# An antibody Fv against a ribonuclease P protein component

The target is the ribonuclease P protein component from unclassified Flavobacteriaceae, or possibly one domain of it: MFSLPKLFRLKNENQIKLLFDKGKTITYGGITLKYLQTNDELKVGFSAPKRRFPKAVLRNKIKRRMRESFRLQYREILGVDFKGLGYFIFTSKKEVKTSDVHRTFTNILTKWKNSEA

The starting Fv, numbered sequentially along each chain: VH: DVQLQESGPSLVKPSQTLSLTCSVTGDSLSRGYWSWIRKFPGNRLEYMGYVIYKDDAYYNPSLKSRISITRDTSKNQYYLDLNSVTTEDTATYYCANDFLRYWGQGTLVTVSA VL: DIVLTQSPATLSVTPGNSVSLSCRASQSEFVVVHWYQQKSHESPRLLIKYTSERLSGIPSRFRGRGRGTRFRLSINSVETEDFGMYFCQQNLGLTPTFGGGTKLEIK

Structure prediction before any mutation:
Amino acid sequence: MFSLPKLFRLKNENQIKLLFDKGKTITYGGITLKYLQTNDELKVGFSAPKRRFPKAVLRNKIKRRMRESFRLQYREILGVDFKGLGYFIFTSKKEVKTSDVHRTFTNILTKWKNSEA
Amino acid sequence: DVQLQESGPSLVKPSQTLSLTCSVTGDSLSRGYWSWIRKFPGNRLEYMGYVIYKDDAYYNPSLKSRISITRDTSKNQYYLDLNSVTTEDTATYYCANDFLRYWGQGTLVTVSA
Amino acid sequence: DIVLTQSPATLSVTPGNSVSLSCRASQSEFVVVHWYQQKSHESPRLLIKYTSERLSGIPSRFRGRGRGTRFRLSINSVETEDFGMYFCQQNLGLTPTFGGGTKLEIK
């Protein structure tokens, strides 16, 4: 039940390369989504660039906030049968509040849903 | 089913703090986010803000200096505090769950000397 | 902020006739809207999410459509239980906003 985050994690190196090579982009609120439509189960990844955030503790905190916002919203916004690959990149120059990340994910996930229409 | 119920005073004097409680049954406050909305005379709705996990909150910028939304997960309640009220804050106040799917019944708060 | 403008402010209709309620977003890029019904002495009730997705239990006579900045809620063959206020709402801008509402009343 709560193991969905493990099943949803994008770890396959070839899928990540494909996504960055061929994927489309949505940017809002200091977060960028690289995404690609597939016929396979939804898989997502999260990144905070070392260049902008040298401390691992801060990068992990940022990734956790993005992951939690995704978990809280994807079923409602995307739907349980949504297919595709997504990779969320934190591009803001500074850390932001959990509520700001949450608002940003609402925008990005809604745009992703409608890109399939 | 999720049920929400507002409680608090129906009359508040100008310059005081409006304080409301939302009691939630059928879901846990530790999951998702929890909203306050108000409806003015004349049927205008205003989204006020929400509280989310780790007690972080979003506030409508028009209210940011006056509003606080907090929660107590052990009581499954969350709260609205609106400071320095005026008669323009007279409205029906609603609590609602994330995505505004379930709403409380609403409570009319009148601000009057 | 994304401003939602609803028109008309009041729409009078004889039961059995069909109506269409309008919601227009201010000039902004991508928008979707959600539609709520509020009857007298009741809380708002979500009817349609993400422009066109009817919630379970909502009669099929309610239909949402739209694209870009223009959105409509259609009610085919209005029933007496349908009278009340209708609001559109968006959750994409920095602040969620509601339209000013359309009152649907008996002619």

All structures and binding effects here come from computation, not measurement.

## VL F30S and VL L92K

Judge the VL F30S, L92K variant: does predicted binding drop? Yes, it drops steeply. In the parent sequence, VL F30 in CDR-L1 lies against target T110, K111 and N114, and VL L92 in CDR-L3 against target N107 and T110. The variant has no reliable placement. Removing both hydrophobic side chains and adding a positive charge near a basic helix may each contribute. The parent sequence stays.

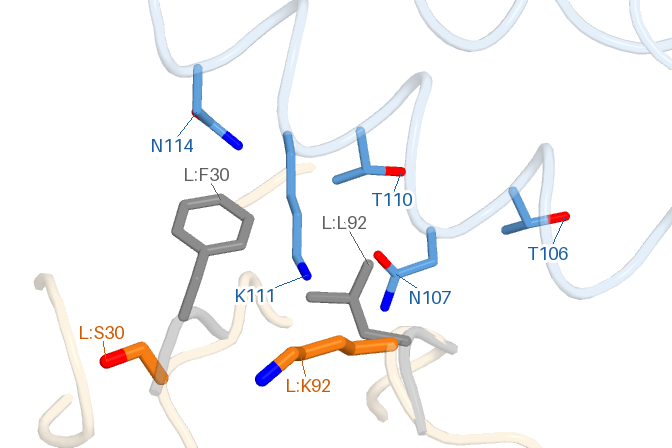
VL L92K and F30S overlaid on the parent pose near target N107, T110, K111 and N114, with old side chains gray, new ones orange and target residues blue. Here and below, any dashes link polar atoms that lie close in one sampled model; the text follows the consensus of the predictions, so the two can differ.

## VL F30Y, VL Y50F and VL L94E

With VL F30Y, Y50F and L94E, would the binder be predicted to hold on more firmly? Yes, more firmly. VL Y30 keeps target K111, leaves T110 and hydrogen-bonds to N114 through its own backbone. VL F50 in CDR-L2 keeps target I77 and exchanges T110 and K113 for E76. The backbone of VL E94 bonds to target Y28 as well as R103. An acid may suit this basic neighborhood, though no salt bridge appears and no mutation is isolated. All three enter the parent sequence.

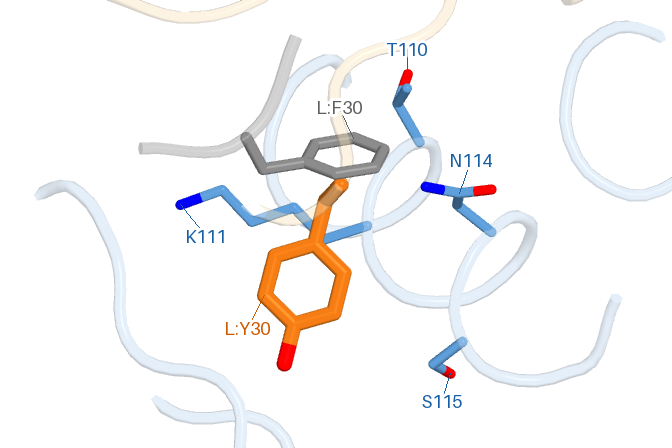
VL F30Y beside target T110, K111, N114 and S115.

## VH D56T and VL N91Y

Should I expect VH D56T with VL N91Y to boost binding? No, expect a large decline. VH D56 in CDR-H2 forms a salt bridge with target K97 and hydrogen-bonds to the backbone of T98 and S99, as an acid at the start of a helix often does. Threonine lacks that charge, and tyrosine may crowd VL 91, whose backbone bonds to target R103. No dependable pose emerges to settle the cause, and both mutations are dropped.

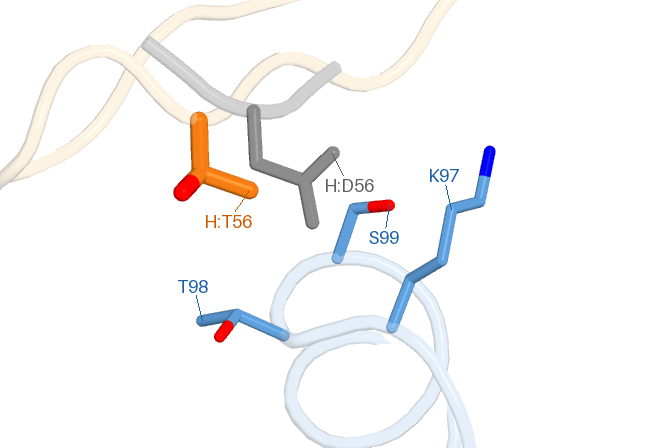
VH D56T beside target K97, T98 and S99.

## VL N91D and VL L92Q

Do VL N91D and L92Q impair predicted binding? Yes, severely. Both parent residues bond to target R103 through their backbones, and VL L92 also rests on target N107, T110 and K111. The variant cannot be placed with confidence. This second setback involving a polar residue at VL 92 suggests that hydrophobic packing matters there, although the new acid could also be responsible. Neither is kept.

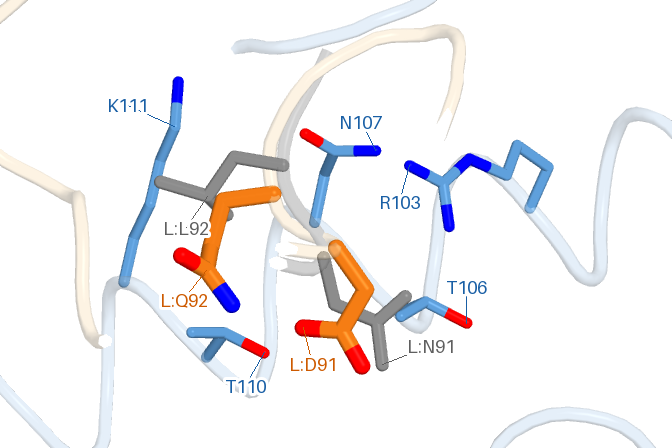
VL L92Q and N91D overlaid on the parent pose near target R103, N107, T110 and K111.

## VH Y50N and VL F50Y

Judge the VH Y50N, VL F50Y variant: does modelled binding fall? Yes, by a wide margin. VH Y50 in CDR-H2 hydrogen-bonds to the backbone of target S99 and R103 and leans on H102, whereas asparagine makes no lasting contact. The Fv shifts, taking VL 50 from target E76 and I77 to N12, Q15, D40, E41 and K43. Since the starting design uses the original site with VL Y50, losing the VH ring is the likelier cause. The parent sequence stands.

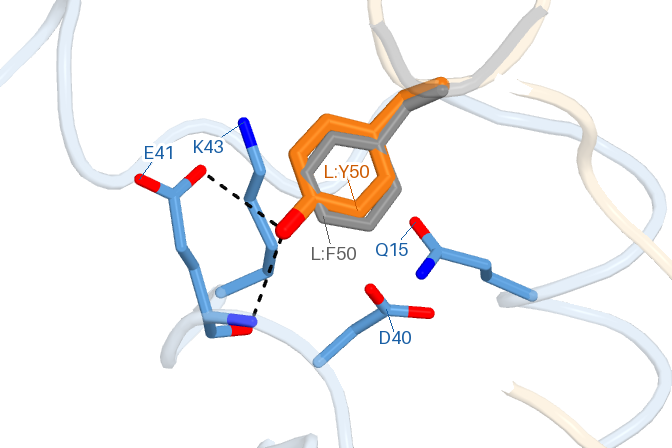
VL F50Y near target Q15, D40, E41 and K43, with the parent binder overlaid on the new pose.

## VH D56N, VH Y58F and VL V32I

Would VH D56N, VH Y58F and VL V32I give a firmer predicted hold? No, a much weaker one. In a changed pose, VH 56 loses target K97, T98 and S99, and VH 58 loses S99 and R103. VL 32 moves from target N114 to N14, Q15 and L18. Asparagine has aspartate's shape without its charge, so the lost salt bridge is a plausible cause, though not an isolated one. None is retained.

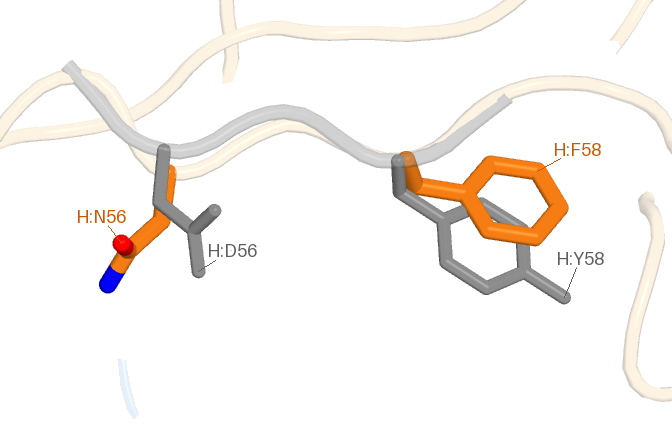
VH D56N and Y58F, with the parent binder overlaid on the new pose and no target residue near enough to draw.

## VH F99R and VL T95E

Should I expect a boost from VH F99R and VL T95E? No, expect a sharp decline. VH F99 in CDR-H3 covers target Q73, E76 and I77, while arginine reaches only E76 and forms no salt bridge. VL 95 just grazes target R103 either way. Lost aromatic packing probably explains more than the added acid does. Both mutations are discarded.

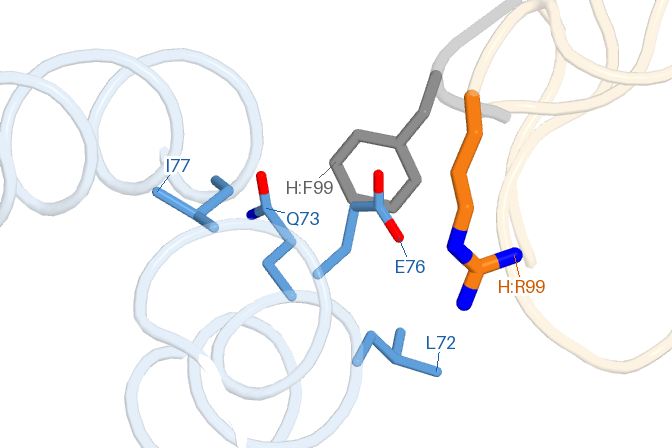
VH F99R beside target L72, Q73, E76 and I77.

## VL E29D and VL F50Y

Is predicted binding impaired by VL E29D and F50Y? Yes, greatly. VL E29 has no persistent target contact, and tyrosine adds only a hydroxyl to the VL F50 ring beside target E76 and I77. Yet the variant finds no trustworthy pose. The contacts do not explain this, and the parent sequence is unchanged.

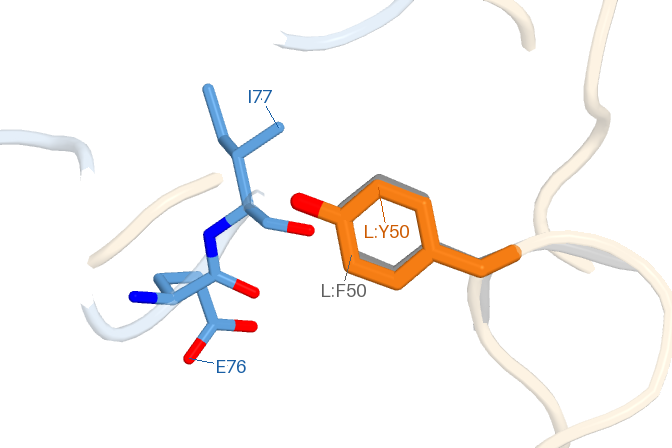
VL F50Y overlaid on the parent pose beside target E76 and I77.

## VH Y33V and VH K54D

Judge the VH Y33V, K54D variant: does computed binding drop? No, it climbs. Valine in CDR-H1 still meets target H102, so a ring seems unnecessary there. VH K54 only brushes target R64, a like charge, whereas aspartate packs against and hydrogen-bonds to target T98. Reversing the charge plausibly suits this basic region, but the gain belongs to the pair. Both join the parent sequence.

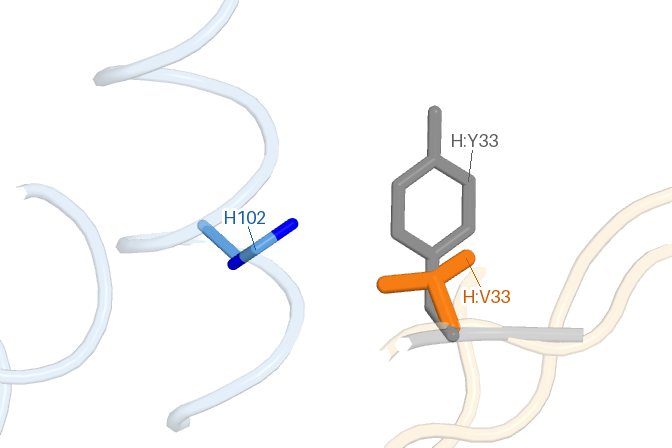
VH Y33V beside target H102.

## VH D98Y and VL N91T

Would the binder be expected to grip more firmly with VH D98Y and VL N91T? Yes, more firmly. VH D98 in CDR-H3 scarcely reaches target L72, but tyrosine lies against target H102 and hydrogen-bonds to T106. VL T91 keeps the backbone bond to target R103 while giving up asparagine's side-chain bond. The ring may fill unused space, although its effect is not tested alone. Both are carried forward.

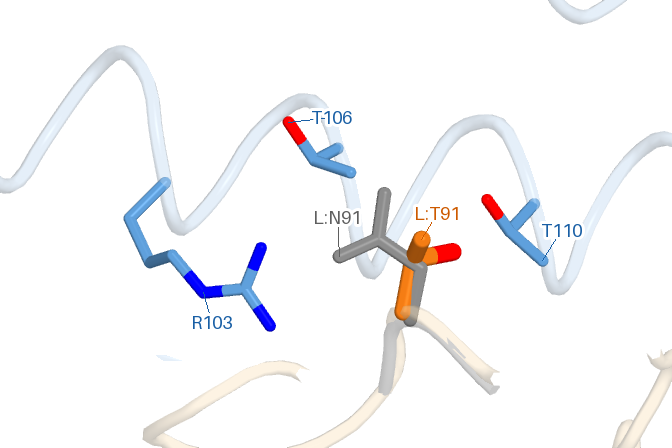
VL N91T beside target R103, T106 and T110.

## VH I52S and VL F50Y

Should I expect VH I52S with VL F50Y to strengthen binding? No, expect little change. Serine retains target T98 and S99 but loses H102, and either VL ring sits on target I77 and K113. VH Y53 gains hydrogen bonds to target R65 and S69, perhaps offsetting the lost salt bridge between VH D56 and target K97. Neither that bridge nor phenylalanine at VL 50 appears indispensable here. The parent sequence stays.

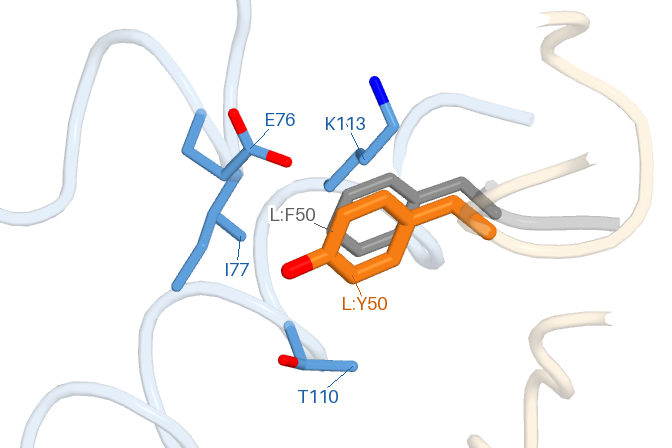
VL F50Y beside target E76, I77, T110 and K113.

## VH V33I and VL V32W

Do VH V33I and VL V32W harm predicted binding? No, it is left intact. Isoleucine meets target H102 as valine does. VL V32 touches only target N114, while tryptophan also spans K113 and A117 and bonds to the backbone of T110. Meanwhile VL L92 loses its backbone bond to target R103. The wider contact brings no clear gain, and neither mutation is adopted.

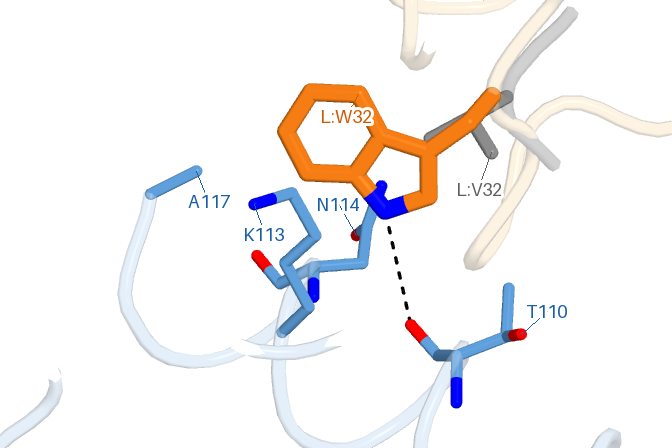
VL V32W beside target T110, K113, N114 and A117.

## VL Y30W and VL V31L

Judge the VL Y30W, V31L variant: does predicted binding slip? No, it holds steady. Tryptophan preserves tyrosine's contacts with target K111 and N114 and adds S115, while VL 31 remains marginal. Backbone bonds from CDR-L3 to target R103 and Y28 are lost, and one to N107 appears. VL 30 seems to accept different rings. The parent sequence remains.

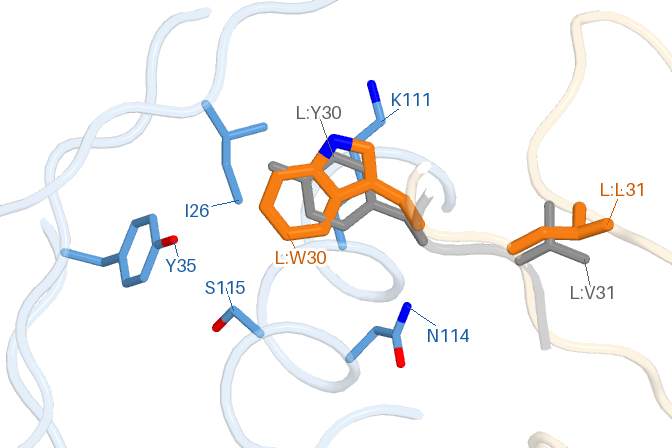
VL Y30W and V31L near target K111, N114 and S115.

## VH Y50W and VH R101K

With VH Y50W and R101K, would the modelled hold be firmer? No, about as firm as before. Tryptophan gives up tyrosine's hydrogen bonds to the backbone of target S99 and R103 but packs on S99 and H102. Lysine preserves arginine's salt bridge to target E76. Aromatic bulk and positive charge, respectively, may be what these positions need. Neither mutation is kept.

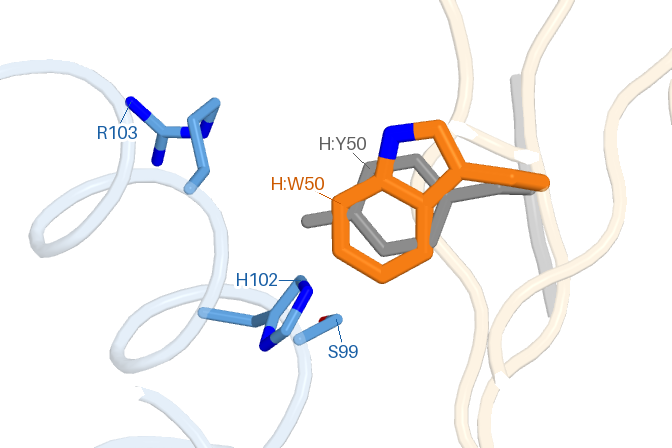
VH Y50W beside target S99, H102 and R103.

## VH D54E and VL L92V

Should I expect VH D54E and VL L92V to improve binding? No, expect about the same. The longer acid keeps the bond to target T98 and reaches R64 and R65 with salt bridges. Valine still packs on target T110 but no longer on N107, and its backbone bond moves from R103 to N107. Gains and losses may cancel, or exposed salt bridges may simply add little. The parent sequence stands.

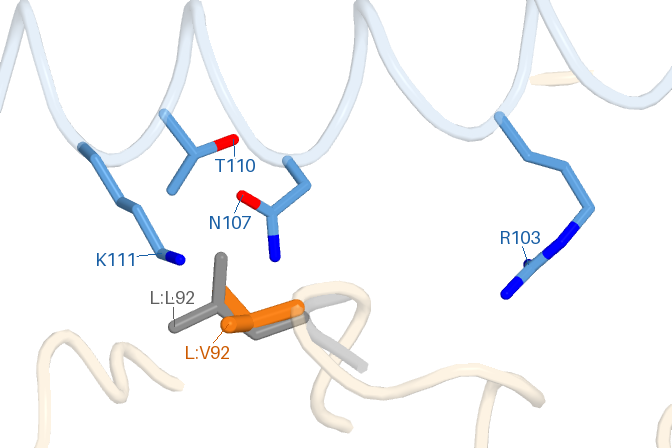
VL L92V beside target R103, N107, T110 and K111.

## VH A57I, VH F99Y and VL E94K

Do VH A57I, VH F99Y and VL E94K impair predicted binding? Yes, it is impaired. VH 57 keeps its backbone bonds to target K97 and S99, and VL 94 its bond to R103. VH Y99 packs as phenylalanine does and adds a bond to the backbone of target L72. However, VH Y50 and VL L92 lose bonds to target R103, and VL G93 to Y28. Lysine near an arginine is a reasonable but unproven suspect. All three are dropped.

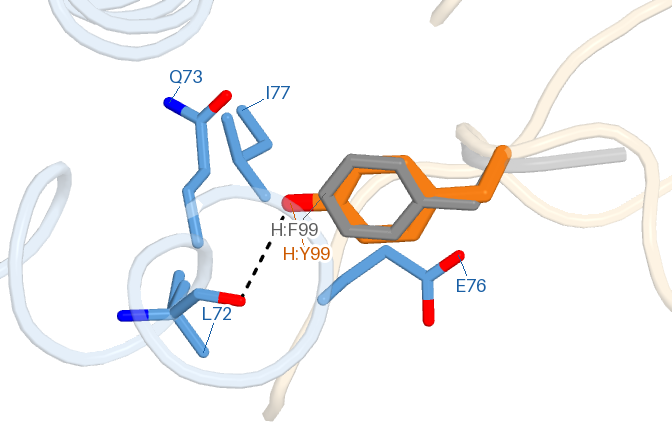
VH F99Y beside target L72, Q73, E76 and I77.

## VH Y98F, VL V32F and VL T91I

Judge the VH Y98F, VL V32F, VL T91I variant: does computed binding decline? No, it stays level. VH F98 loses the hydrogen bond to target T106 but keeps H102 and gains Q73. VL F32 extends from target N114 to T110 and K113, and VL I91 adds packing on T106. The hydroxyl at VH 98 seems dispensable, at least alongside this extra packing. The parent sequence is retained.

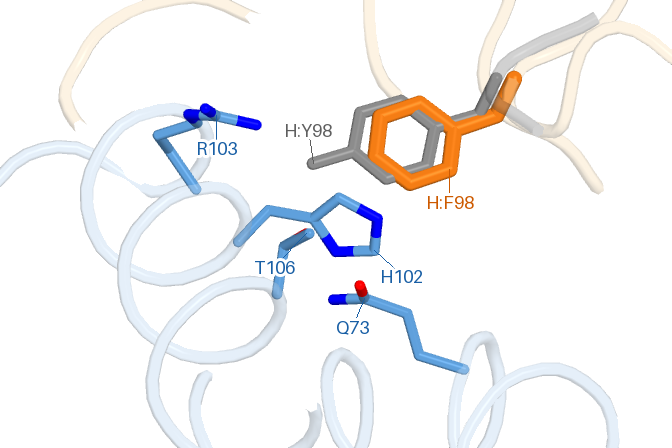
VH Y98F beside target Q73, H102, R103 and T106.

## VH Y50W and VL G93N

Would VH Y50W with VL G93N tighten the predicted hold? No, it is about as firm as before. Tryptophan again trades hydrogen bonds for packing, here on target S99, H102 and R103. Glycine's backbone bonds to target Y28, R103 and N107 vanish with asparagine, while VL L92 picks up one to N107. The interface appears able to absorb this rearrangement. Neither mutation is adopted.

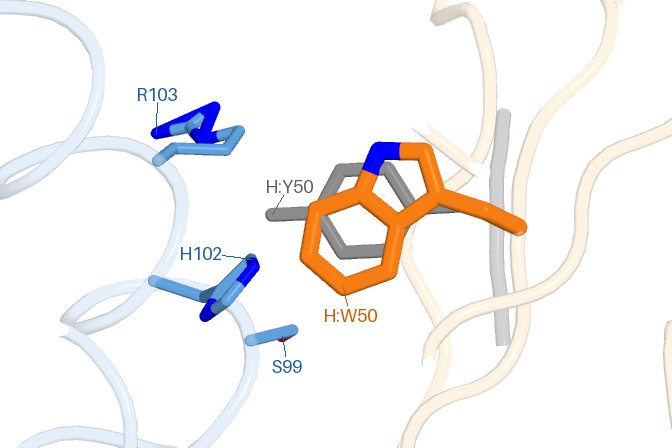
VH Y50W beside target S99, H102 and R103.

## The final design

The best design carries VH Y33V, K54D and D98Y with VL F30Y, Y50F, N91T and L94E. Its interface is confidently modelled, and its predicted binding is far better than the starting design's.

Its sequence: VH: DVQLQESGPSLVKPSQTLSLTCSVTGDSLSRGVWSWIRKFPGNRLEYMGYVIYDDDAYYNPSLKSRISITRDTSKNQYYLDLNSVTTEDTATYYCANYFLRYWGQGTLVTVSA VL: DIVLTQSPATLSVTPGNSVSLSCRASQSEYVVVHWYQQKSHESPRLLIKFTSERLSGIPSRFRGRGRGTRFRLSINSVETEDFGMYFCQQTLGETPTFGGGTKLEIK

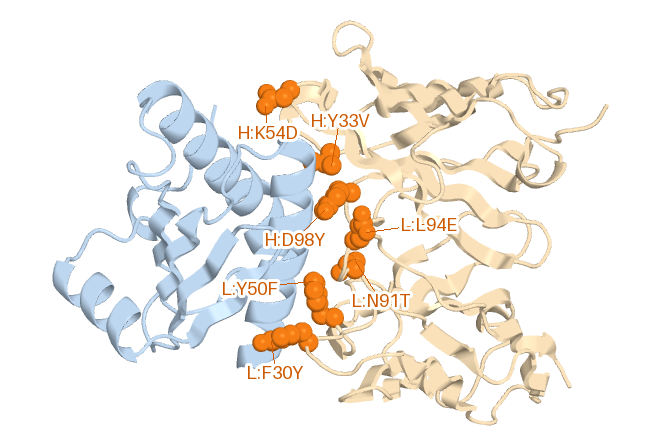
The final complex, with the target pale blue, the binder pale orange and side chains that differ from the start as orange spheres.

## What the target wants

Because mutations come in groups, each preference is an inference. The predictions favor acids at VH 54 and 56, around target K97 to S99, and a positive residue at VH 101 facing target E76. They favor rings at VH 50 and 98 around target H102, at VH 99 and VL 50 against target I77, and at VL 30 against target K111. In CDR-L3 they favor a hydrophobic VL 92 on target T110 and an acid at VL 94, with the loop's backbone holding target R103.

They argue against replacing VH D56, putting small or charged residues in place of the rings at VH 50, VH 99 and VL 30, making VL 92 polar, or adding lysine to CDR-L3. Larger side chains at VL 30 and 32 are tolerated, but their extra contacts bring no clear predicted gain.